# Designing a nanobody against a hemerythrin family protein

A phenylalanine lay on a helix of the target, a hemerythrin family protein from Acidobacteriota. A proline and a histidine sat nearby, and charged side chains bordered the patch. The binder, a 120-residue nanobody, covered this site with its loops CDR1, CDR2 and CDR3. All structures and binding effects described here were computed rather than measured, and they may be mistaken.

Target sequence: MAFIKWNPKFGVGVNIIDTQHQELFDRVNALFDAMQAGRGKDEIGQTLAFLARYTGEHFKTEEDLMQKSAYPGYKDHKAVHDDLTRKVLELQGKLDKGSQMLSLPVMHFLRDWLSHHISEEDKKLAAHLNQAGAH

Starting nanobody: QVQLQESGGGLVQAGGSLRLSCAASGSVRSILLTDWDRQAPGKQRELVATISSRGASEYADSVKGRFTISRDNAKNTVYLQMNSLKPEDTAVYYCNAMISTRSRRLNDYWGQGTQVTVSS

Predicted structure:
């Protein structure tokens, strides 16, 4: 069973956002699978780097949509994105230095953050985009 | 505003036990990850234990089997039970928590540290 399982209730109703959210679930699951298989530091680091890069691209997609649609919540939503970006960069640095290892508690943090962000912030954005006709 | 308050440090003889507490107060929506770190004089800070919001935990090899991290979600408190203490466990212990506030912002918070001294 996947570490984080896609469920239609995560769908926000905007195709590109829903597609990217499913890919994010896949990237988190890949990182979890690498950890559970006991993969080496380099493979864990590459897998986390891919997740981090895709997360950044996803956030840019949402932020561009927010700006194009004049989303009133742009500043607050971007601040939430910036919070996670900072934490993922910090995790990458700690793993590279060997001062922290990837662990189940860290994986719970990533899964829970992503699930809550989709359900709370991205659904508000999607509702705005659908009213503004930007599907 | 979120604050962390540590307690439970002190002086104990080798072989003894202590329980540290890290209580979060203020605008706490959820505590996503809590670490206990320690720093002995002249040494770098090291991670001792970590616990997720789901109760999953990990430990440094040097404390496995002797220390237990746990949480009480109703009290927004994380505990570190330290058994079979050794002089090598002497350090300032710090809690660090990643907390989602009620405005849904994610920040790190730190306690001031609590001294644990294990005499031989």
């Amino acid at each position: 069973m996947a570490f984080i399982k896609w469920n239609p209730k995560f769908g926000v109703g905007v195709n590109i956002i829903d597609t990217q959210h499913q890919e994010l679930f896949d990237r988190v699951n890949a990182l979890f699978d690498a950890m559970q298989a006991g993969r080496g530091k380099d493979e864990i680091g590459q897998t986390l780097a891919f997740l981090a890069r895709y997360t950044g691209e996803h956030f840019k997609t949402e932020e561009d949509l927010m700006q194009k649609s004049a989303y009133p919540g742009y500043k607050d939503h971007k601040a939430v994105h910036d919070d996670l970006t900072r934490k993922v960069l910090e995790l990458q640095g700690k793993l590279d230095k060997g001062s922290q290892m990837l662990s189940l508690p860290v994986m719970h943090f990533l899964r829970d953050w992503l699930s809550h962000h989709i359900s709370e912030e991205d659904k508000k954005l999607a509702a705005h985009l659908n009213q503004a006709g930007a599907h | 505003q979120v604050q962390l308050q540590e307690s439970g440090g002190g002086l104990v003889q080798a072989g003894g036990s202590l329980r540290l507490s890290c209580a979060a107060s203020g605008s706490v929506r959820s505590i996503l990850l809590t670490d206990w770190d320690r720093q002995a004089p002249g040494k770098q800070r090291e991670l001792v234990a970590t616990i997720s919001s789901r109760g999953a935990s990990e430990y440094a090899d040097s404390v496995k089997g002797r220390f237990t991290i746990s949480r009480d979600n109703a009290k927004n408190t994380v505990y570190l039970q330290m058994n079979s203490l050794k002089p090598e466990d002497t350090a300032v212990y710090y809690c660090n928590a990643m907390i989602s506030t009620r405005s849904r912002r994610l920040n790190d918070y730190w306690g001031q540290g609590t001294q644990v001294t294990v005499s031989s």

Residues are numbered sequentially along each chain, not by an antibody scheme. At the start, the binder's L32 and M98 lay against target F109, and its CDR2 covered target P105 and H108. Binder R29, R54, R104, R105 and D108 formed salt bridges. Every mutation was made in the nanobody, and each mutant was compared with the working design, the best one up to that point.

## 1. R54S + E58R

This CDR2 mutant came out far behind in the prediction, with no reliable binding arrangement. Binder R54 had rested against target H108 and formed a salt bridge with D112, though close to the like-charged R111. Binder E58 had touched target S103 and P105. Serine removed the bridge while arginine reversed the charge at 58, and either could have been responsible.

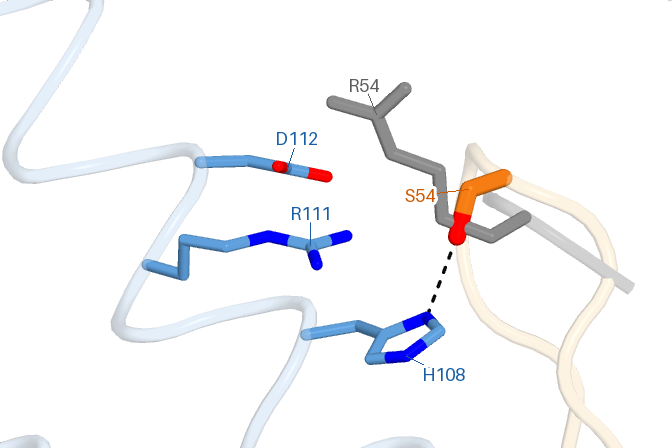
R54S beside target H108, R111 and D112, with the old side chain gray, the new one orange and the target's residues blue. The close-ups each come from a single predicted structure, whose polar contacts are dashed; the text counts only contacts that most of the models share.

## 2. R54N

On its own, R54N ranked far worse, and the model could not place the nanobody with confidence. Asparagine can form hydrogen bonds, but it is short and neutral. At this stage the interface apparently depended on arginine's reach to target H108 or its pairing with D112.

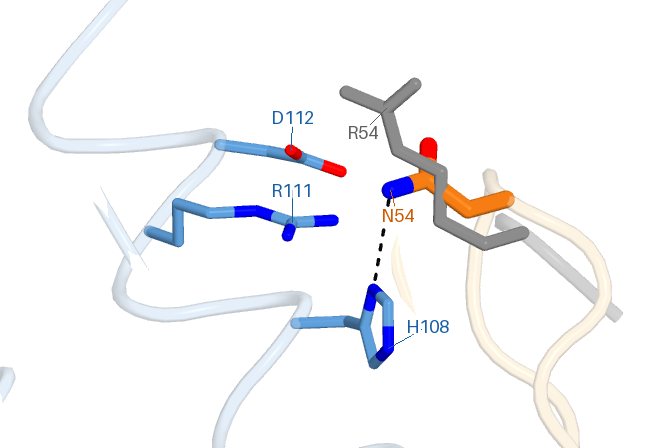
R54N with target H108, R111 and D112.

## 3. L106I + D108W

These CDR3 mutations were predicted to destabilize the complex greatly, leaving no dependable structure. Binder L106 had lain against target D83, K87 and F109, with its backbone hydrogen-bonded to D83. Binder D108 had paired with target K87. Tryptophan replaced that charge with a bulky ring, and isoleucine moved a branch next to the backbone. Their effects could not be separated.

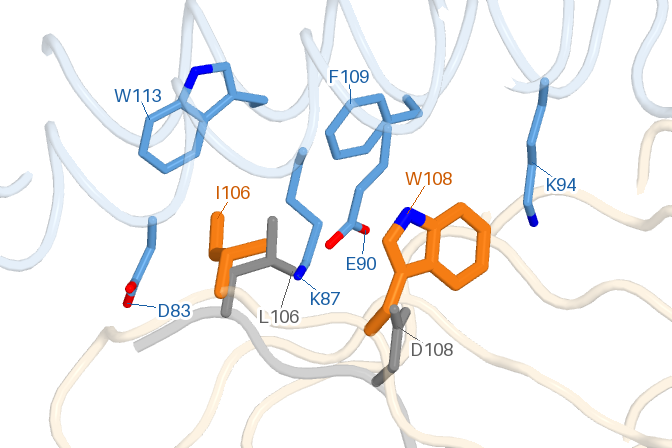
L106I + D108W among target D83, K87, E90 and F109.

## 4. E58Y + R105K

Changing CDR2 and CDR3 in this way left the ranking about the same. Y58 kept the contacts with target S103 and P105, reached Q100 and M101, and hydrogen-bonded to the M101 backbone. K105 paired with target D76, whereas arginine had paired with D83 and touched A79.

The nanobody also shifted. Its L32 gained target D112 and W113 and its L33 gained F109, but its M98 lost target K87 and its R104 lost the bridge to E121. Gains and losses seemed to balance, and the starting sequence remained the working design.

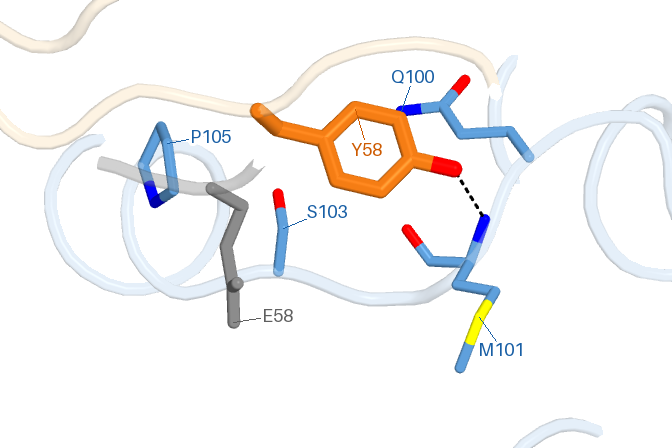
E58Y with target Q100, M101, S103 and P105.

## 5. R29H + R54Y

The prediction put this mutant far behind and gave no trustworthy complex. Binder R29 in CDR1 had bridged to target E120, and R54 in CDR2 to target D112. Tyrosine is neutral and histidine mostly so, which made the loss of both ion pairs a plausible cause.

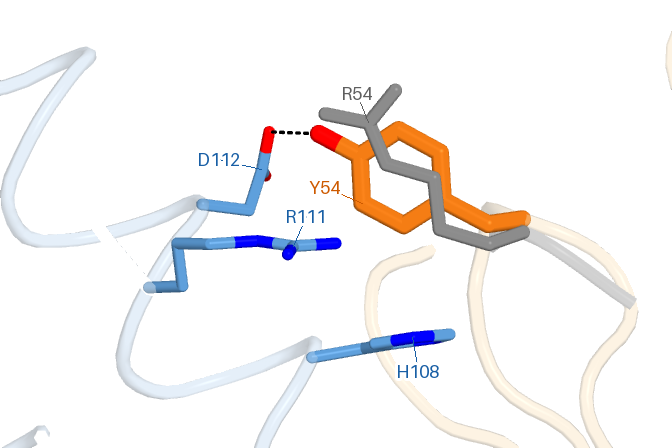
R54Y near target H108, R111 and D112.

## 6. R105V

R105V in CDR3 ranked far worse, and its position on the target became uncertain. Valine could not reproduce arginine's salt bridge with target D83. Since the lysine of mutant 4 had been tolerated, albeit alongside another mutation, this position probably needed a long, positive side chain.

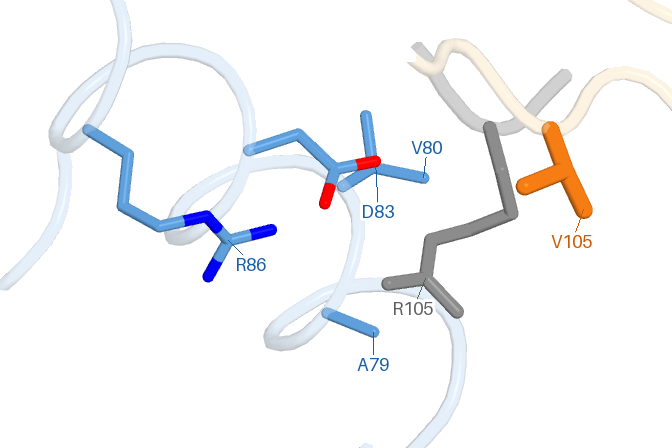
R105V laid onto the earlier design's pose, near target A79, V80, D83 and R86.

## 7. M98L

This single mutation in CDR3 was predicted to stabilize the complex greatly. Leucine touched the same target residues as methionine, K87 and F109. Elsewhere, binder L33 gained target V106 and F109, and binder R104 moved away from the like-charged target K124.

Leucine is branched and less flexible than methionine, and it may have seated the loops more snugly around the phenylalanine. The mutant became the working design.

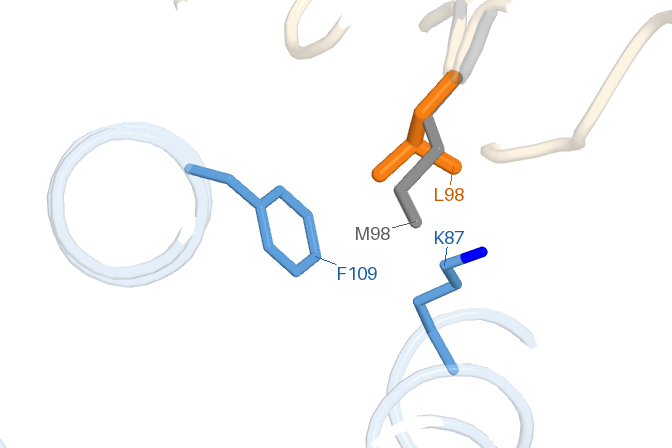
M98L against target K87 and F109.

## 8. L33N + S57T

This pair fell far behind the new working design in the prediction, without a credible binding mode. Binder L33 in CDR1 had covered target P105, V106 and F109, whereas S57 in CDR2 had only grazed P105. A polar amide facing that nonpolar patch was the likelier problem, although neither mutation was tested alone.

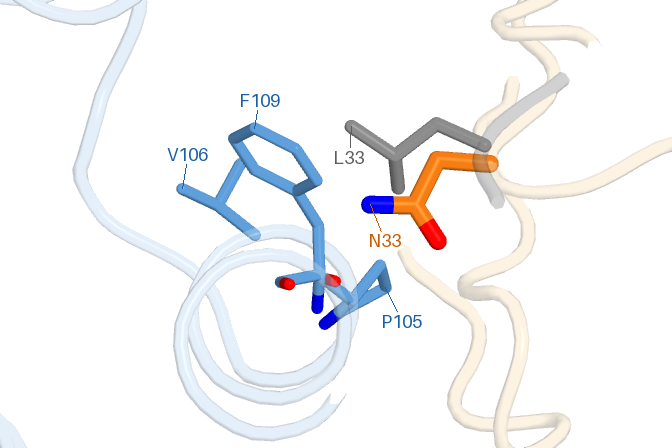
L33N laid onto the earlier design's pose, facing target P105, V106 and F109.

## 9. L33F + S52N

Enlarging one residue in CDR1 and another in CDR2 gave a far worse ranking and no reliable complex. Phenylalanine kept position 33 hydrophobic but may have been too large for the space beside target P105, V106 and F109. Asparagine may equally have crowded position 52, where serine had fitted against target P105 and H108 and hydrogen-bonded to the histidine.

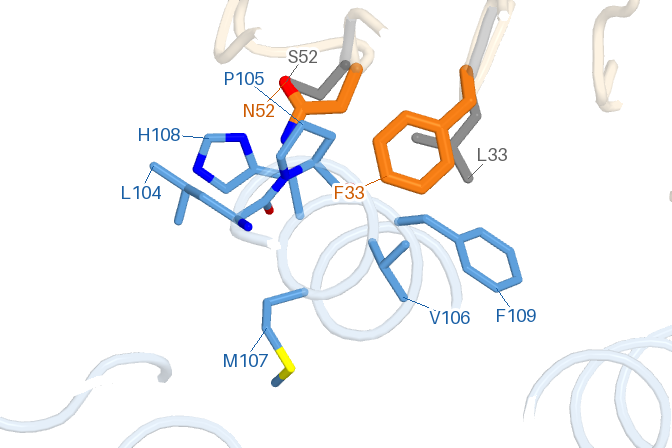
L33F + S52N laid onto the earlier design's pose, near target P105, V106, H108 and F109.

## 10. L32F + R54S

The mutant came out ahead in the prediction. In CDR1, L32 had touched target F109, while F32 extended across F109, D112, W113 and H116, a surface whose rings suited an aromatic partner. In CDR2, S54 gave up the salt bridge to target D112 but escaped the repulsion from R111 and hydrogen-bonded to H108. Binder A56 also gained contact with that histidine.

R54 was therefore not indispensable, even though mutant 1 had carried the same serine. Perhaps L98 and F32 now supplied enough packing to spare the bridge, or E58R had caused that earlier loss. Both mutations were carried forward, with neither earning the credit alone.

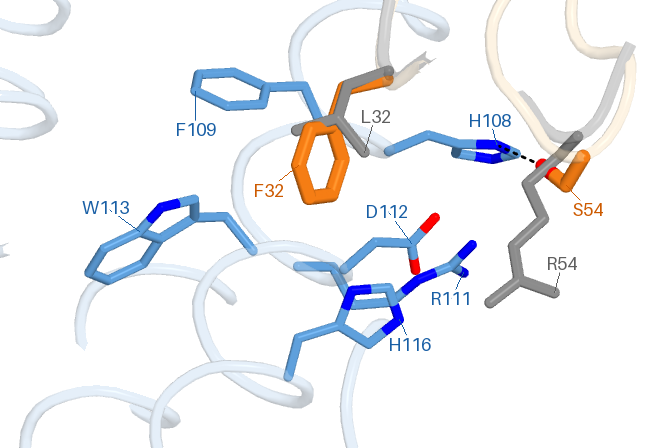
L32F + R54S with target H108, F109, D112, W113 and H116.

## 11. S52V

S52V in CDR2 was predicted to be strongly destabilizing, and no convincing arrangement emerged. Valine removed the hydroxyl available for hydrogen bonding to target H108 and added bulk beside P105. Together with mutant 9, this suggested a tight space suited to a small polar residue.

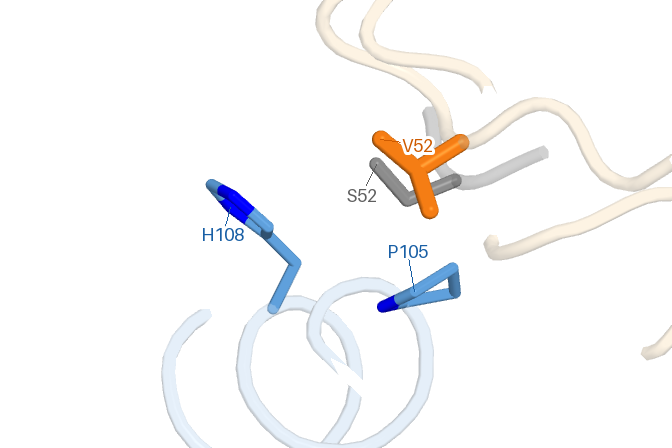
S52V beside target P105 and H108.

## 12. S30I + L33I

These CDR1 mutations together ranked better. S30 had only brushed target H116, whereas I30 laid a larger nonpolar surface against its ring. I33 preserved the contacts with target P105, V106 and F109, as suited an isomer of leucine. Binder E58 gained a hydrogen bond to the backbone of target L104, while binder A56 lost contact with P105. The gain could not be assigned to either isoleucine, and both entered the working design.

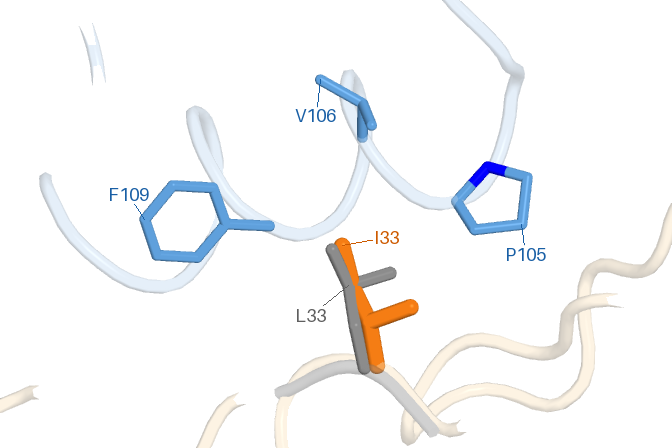
L33I against target P105, V106 and F109.

## 13. R104Q + L106I

The prediction placed this CDR3 mutant roughly level with the working design. Q104 traded arginine's salt bridges with target E120 and E121 for a hydrogen bond to E121, and avoided the repulsion from K124. I106 retained the backbone hydrogen bonds to target D83 and R86 and the contacts with D83 and F109, adding K87 and W113. Binder R105 gained packing against target V80 and D83.

The mutations were not kept. The tolerance of isoleucine here pointed to D108W as the trouble in mutant 3, although the backgrounds differed.

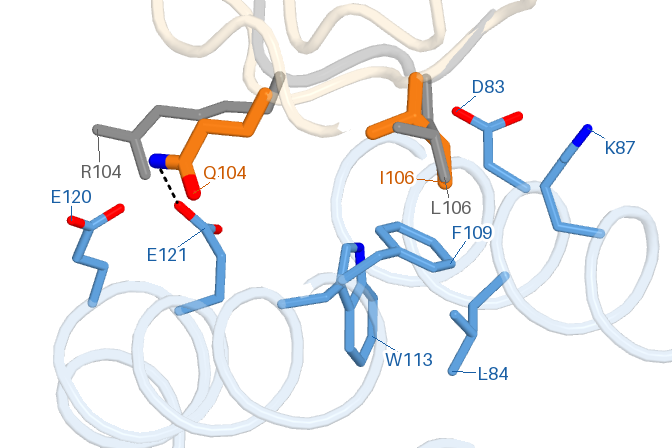
R104Q + L106I with target D83, K87, F109, W113, E120 and E121.

## 14. I33P

Proline at this CDR1 position ranked far worse, and the modelled complex was no longer dependable. Although nonpolar, proline is shorter than isoleucine and constrains the backbone. It probably could not cover target P105, V106 and F109, or it distorted the loop.

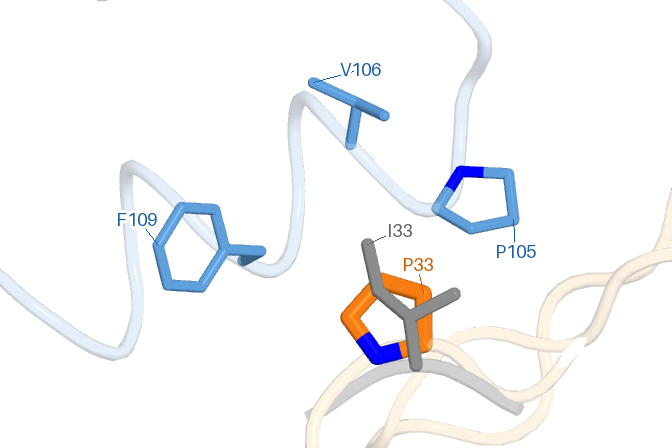
I33P laid onto the earlier design's pose, near target P105, V106 and F109.

## 15. F32L + L106P

This combination came out far behind in the prediction, with no well-supported placement. Returning to leucine in CDR1 removed the ring that lay against target F109, D112 and W113. Proline in CDR3 removed the backbone NH at a position hydrogen-bonded to target D83 and R86. Earlier designs had formed a complex with L32, so proline was the stronger suspect, though both may have contributed.

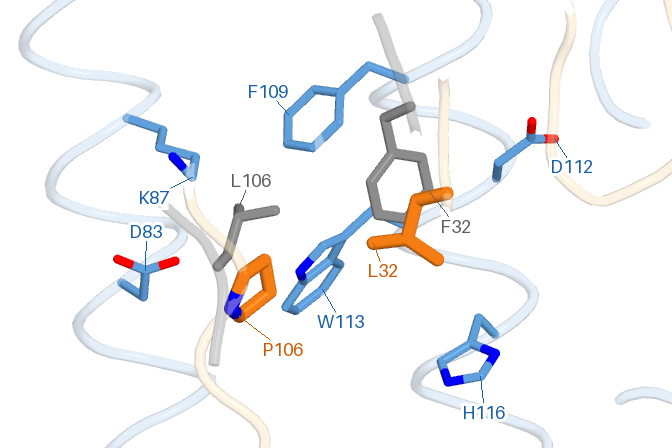
F32L + L106P among target D83, F109, D112 and W113.

## 16. L106E

L106E in CDR3 was predicted to destabilize the complex severely, and the binding arrangement became unreliable. Glutamate could in principle keep the backbone hydrogen bonds, but it brought a negative charge to where leucine had touched target D83 and F109. Repulsion from the aspartate and lost hydrophobic contact were likely causes.

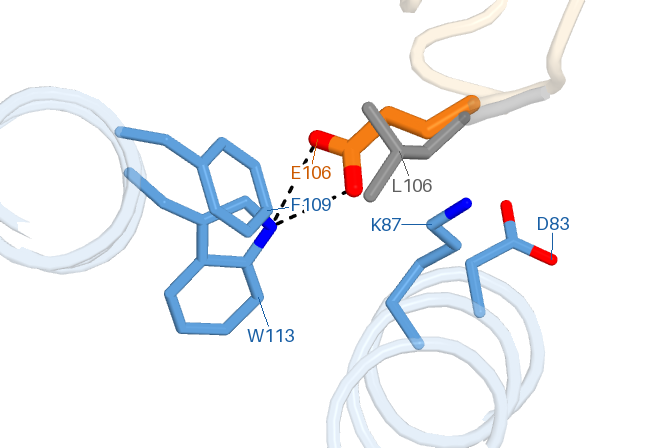
L106E with target D83, K87, F109 and W113.

## The final design and what the target favors

The best design was mutant 12, which carried S30I + L32F + L33I + R54S + M98L. It ranked far better than the start, and its interface was predicted with confidence.

Final nanobody: QVQLQESGGGLVQAGGSLRLSCAASGSVRIIFITDWDRQAPGKQRELVATISSSGASEYADSVKGRFTISRDNAKNTVYLQMNSLKPEDTAVYYCNALISTRSRRLNDYWGQGTQVTVSS

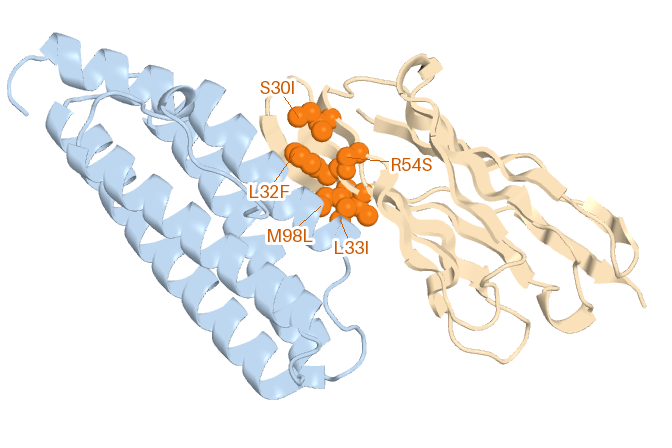
The final complex, with the target pale blue, the binder pale orange and the side chains that differ from the start as orange spheres.

The predictions favored a close hydrophobic fit around target F109. In the binder, this meant leucine at 98, an aromatic ring at 32, and leucine or isoleucine at 33 and 106, with isoleucine at 30 against target H116. Of these, only M98L showed its benefit in isolation.

Beside target H108, the predictions favored serine at binder position 52, and accepted serine at 54 in a design with better packing. At the edge, they favored a long, positive residue at binder position 105, near target D83. Binder R29 and D108 kept their bridges to target E120 and K87 but were never changed alone, while the charge at binder position 104 appeared negotiable.

The changes to avoid in the binder were proline at 33, an acid at 106, and valine at 52 or 105. Paired mutations also cast doubt on a polar or oversized residue at 33, proline at 106 and tryptophan at 108.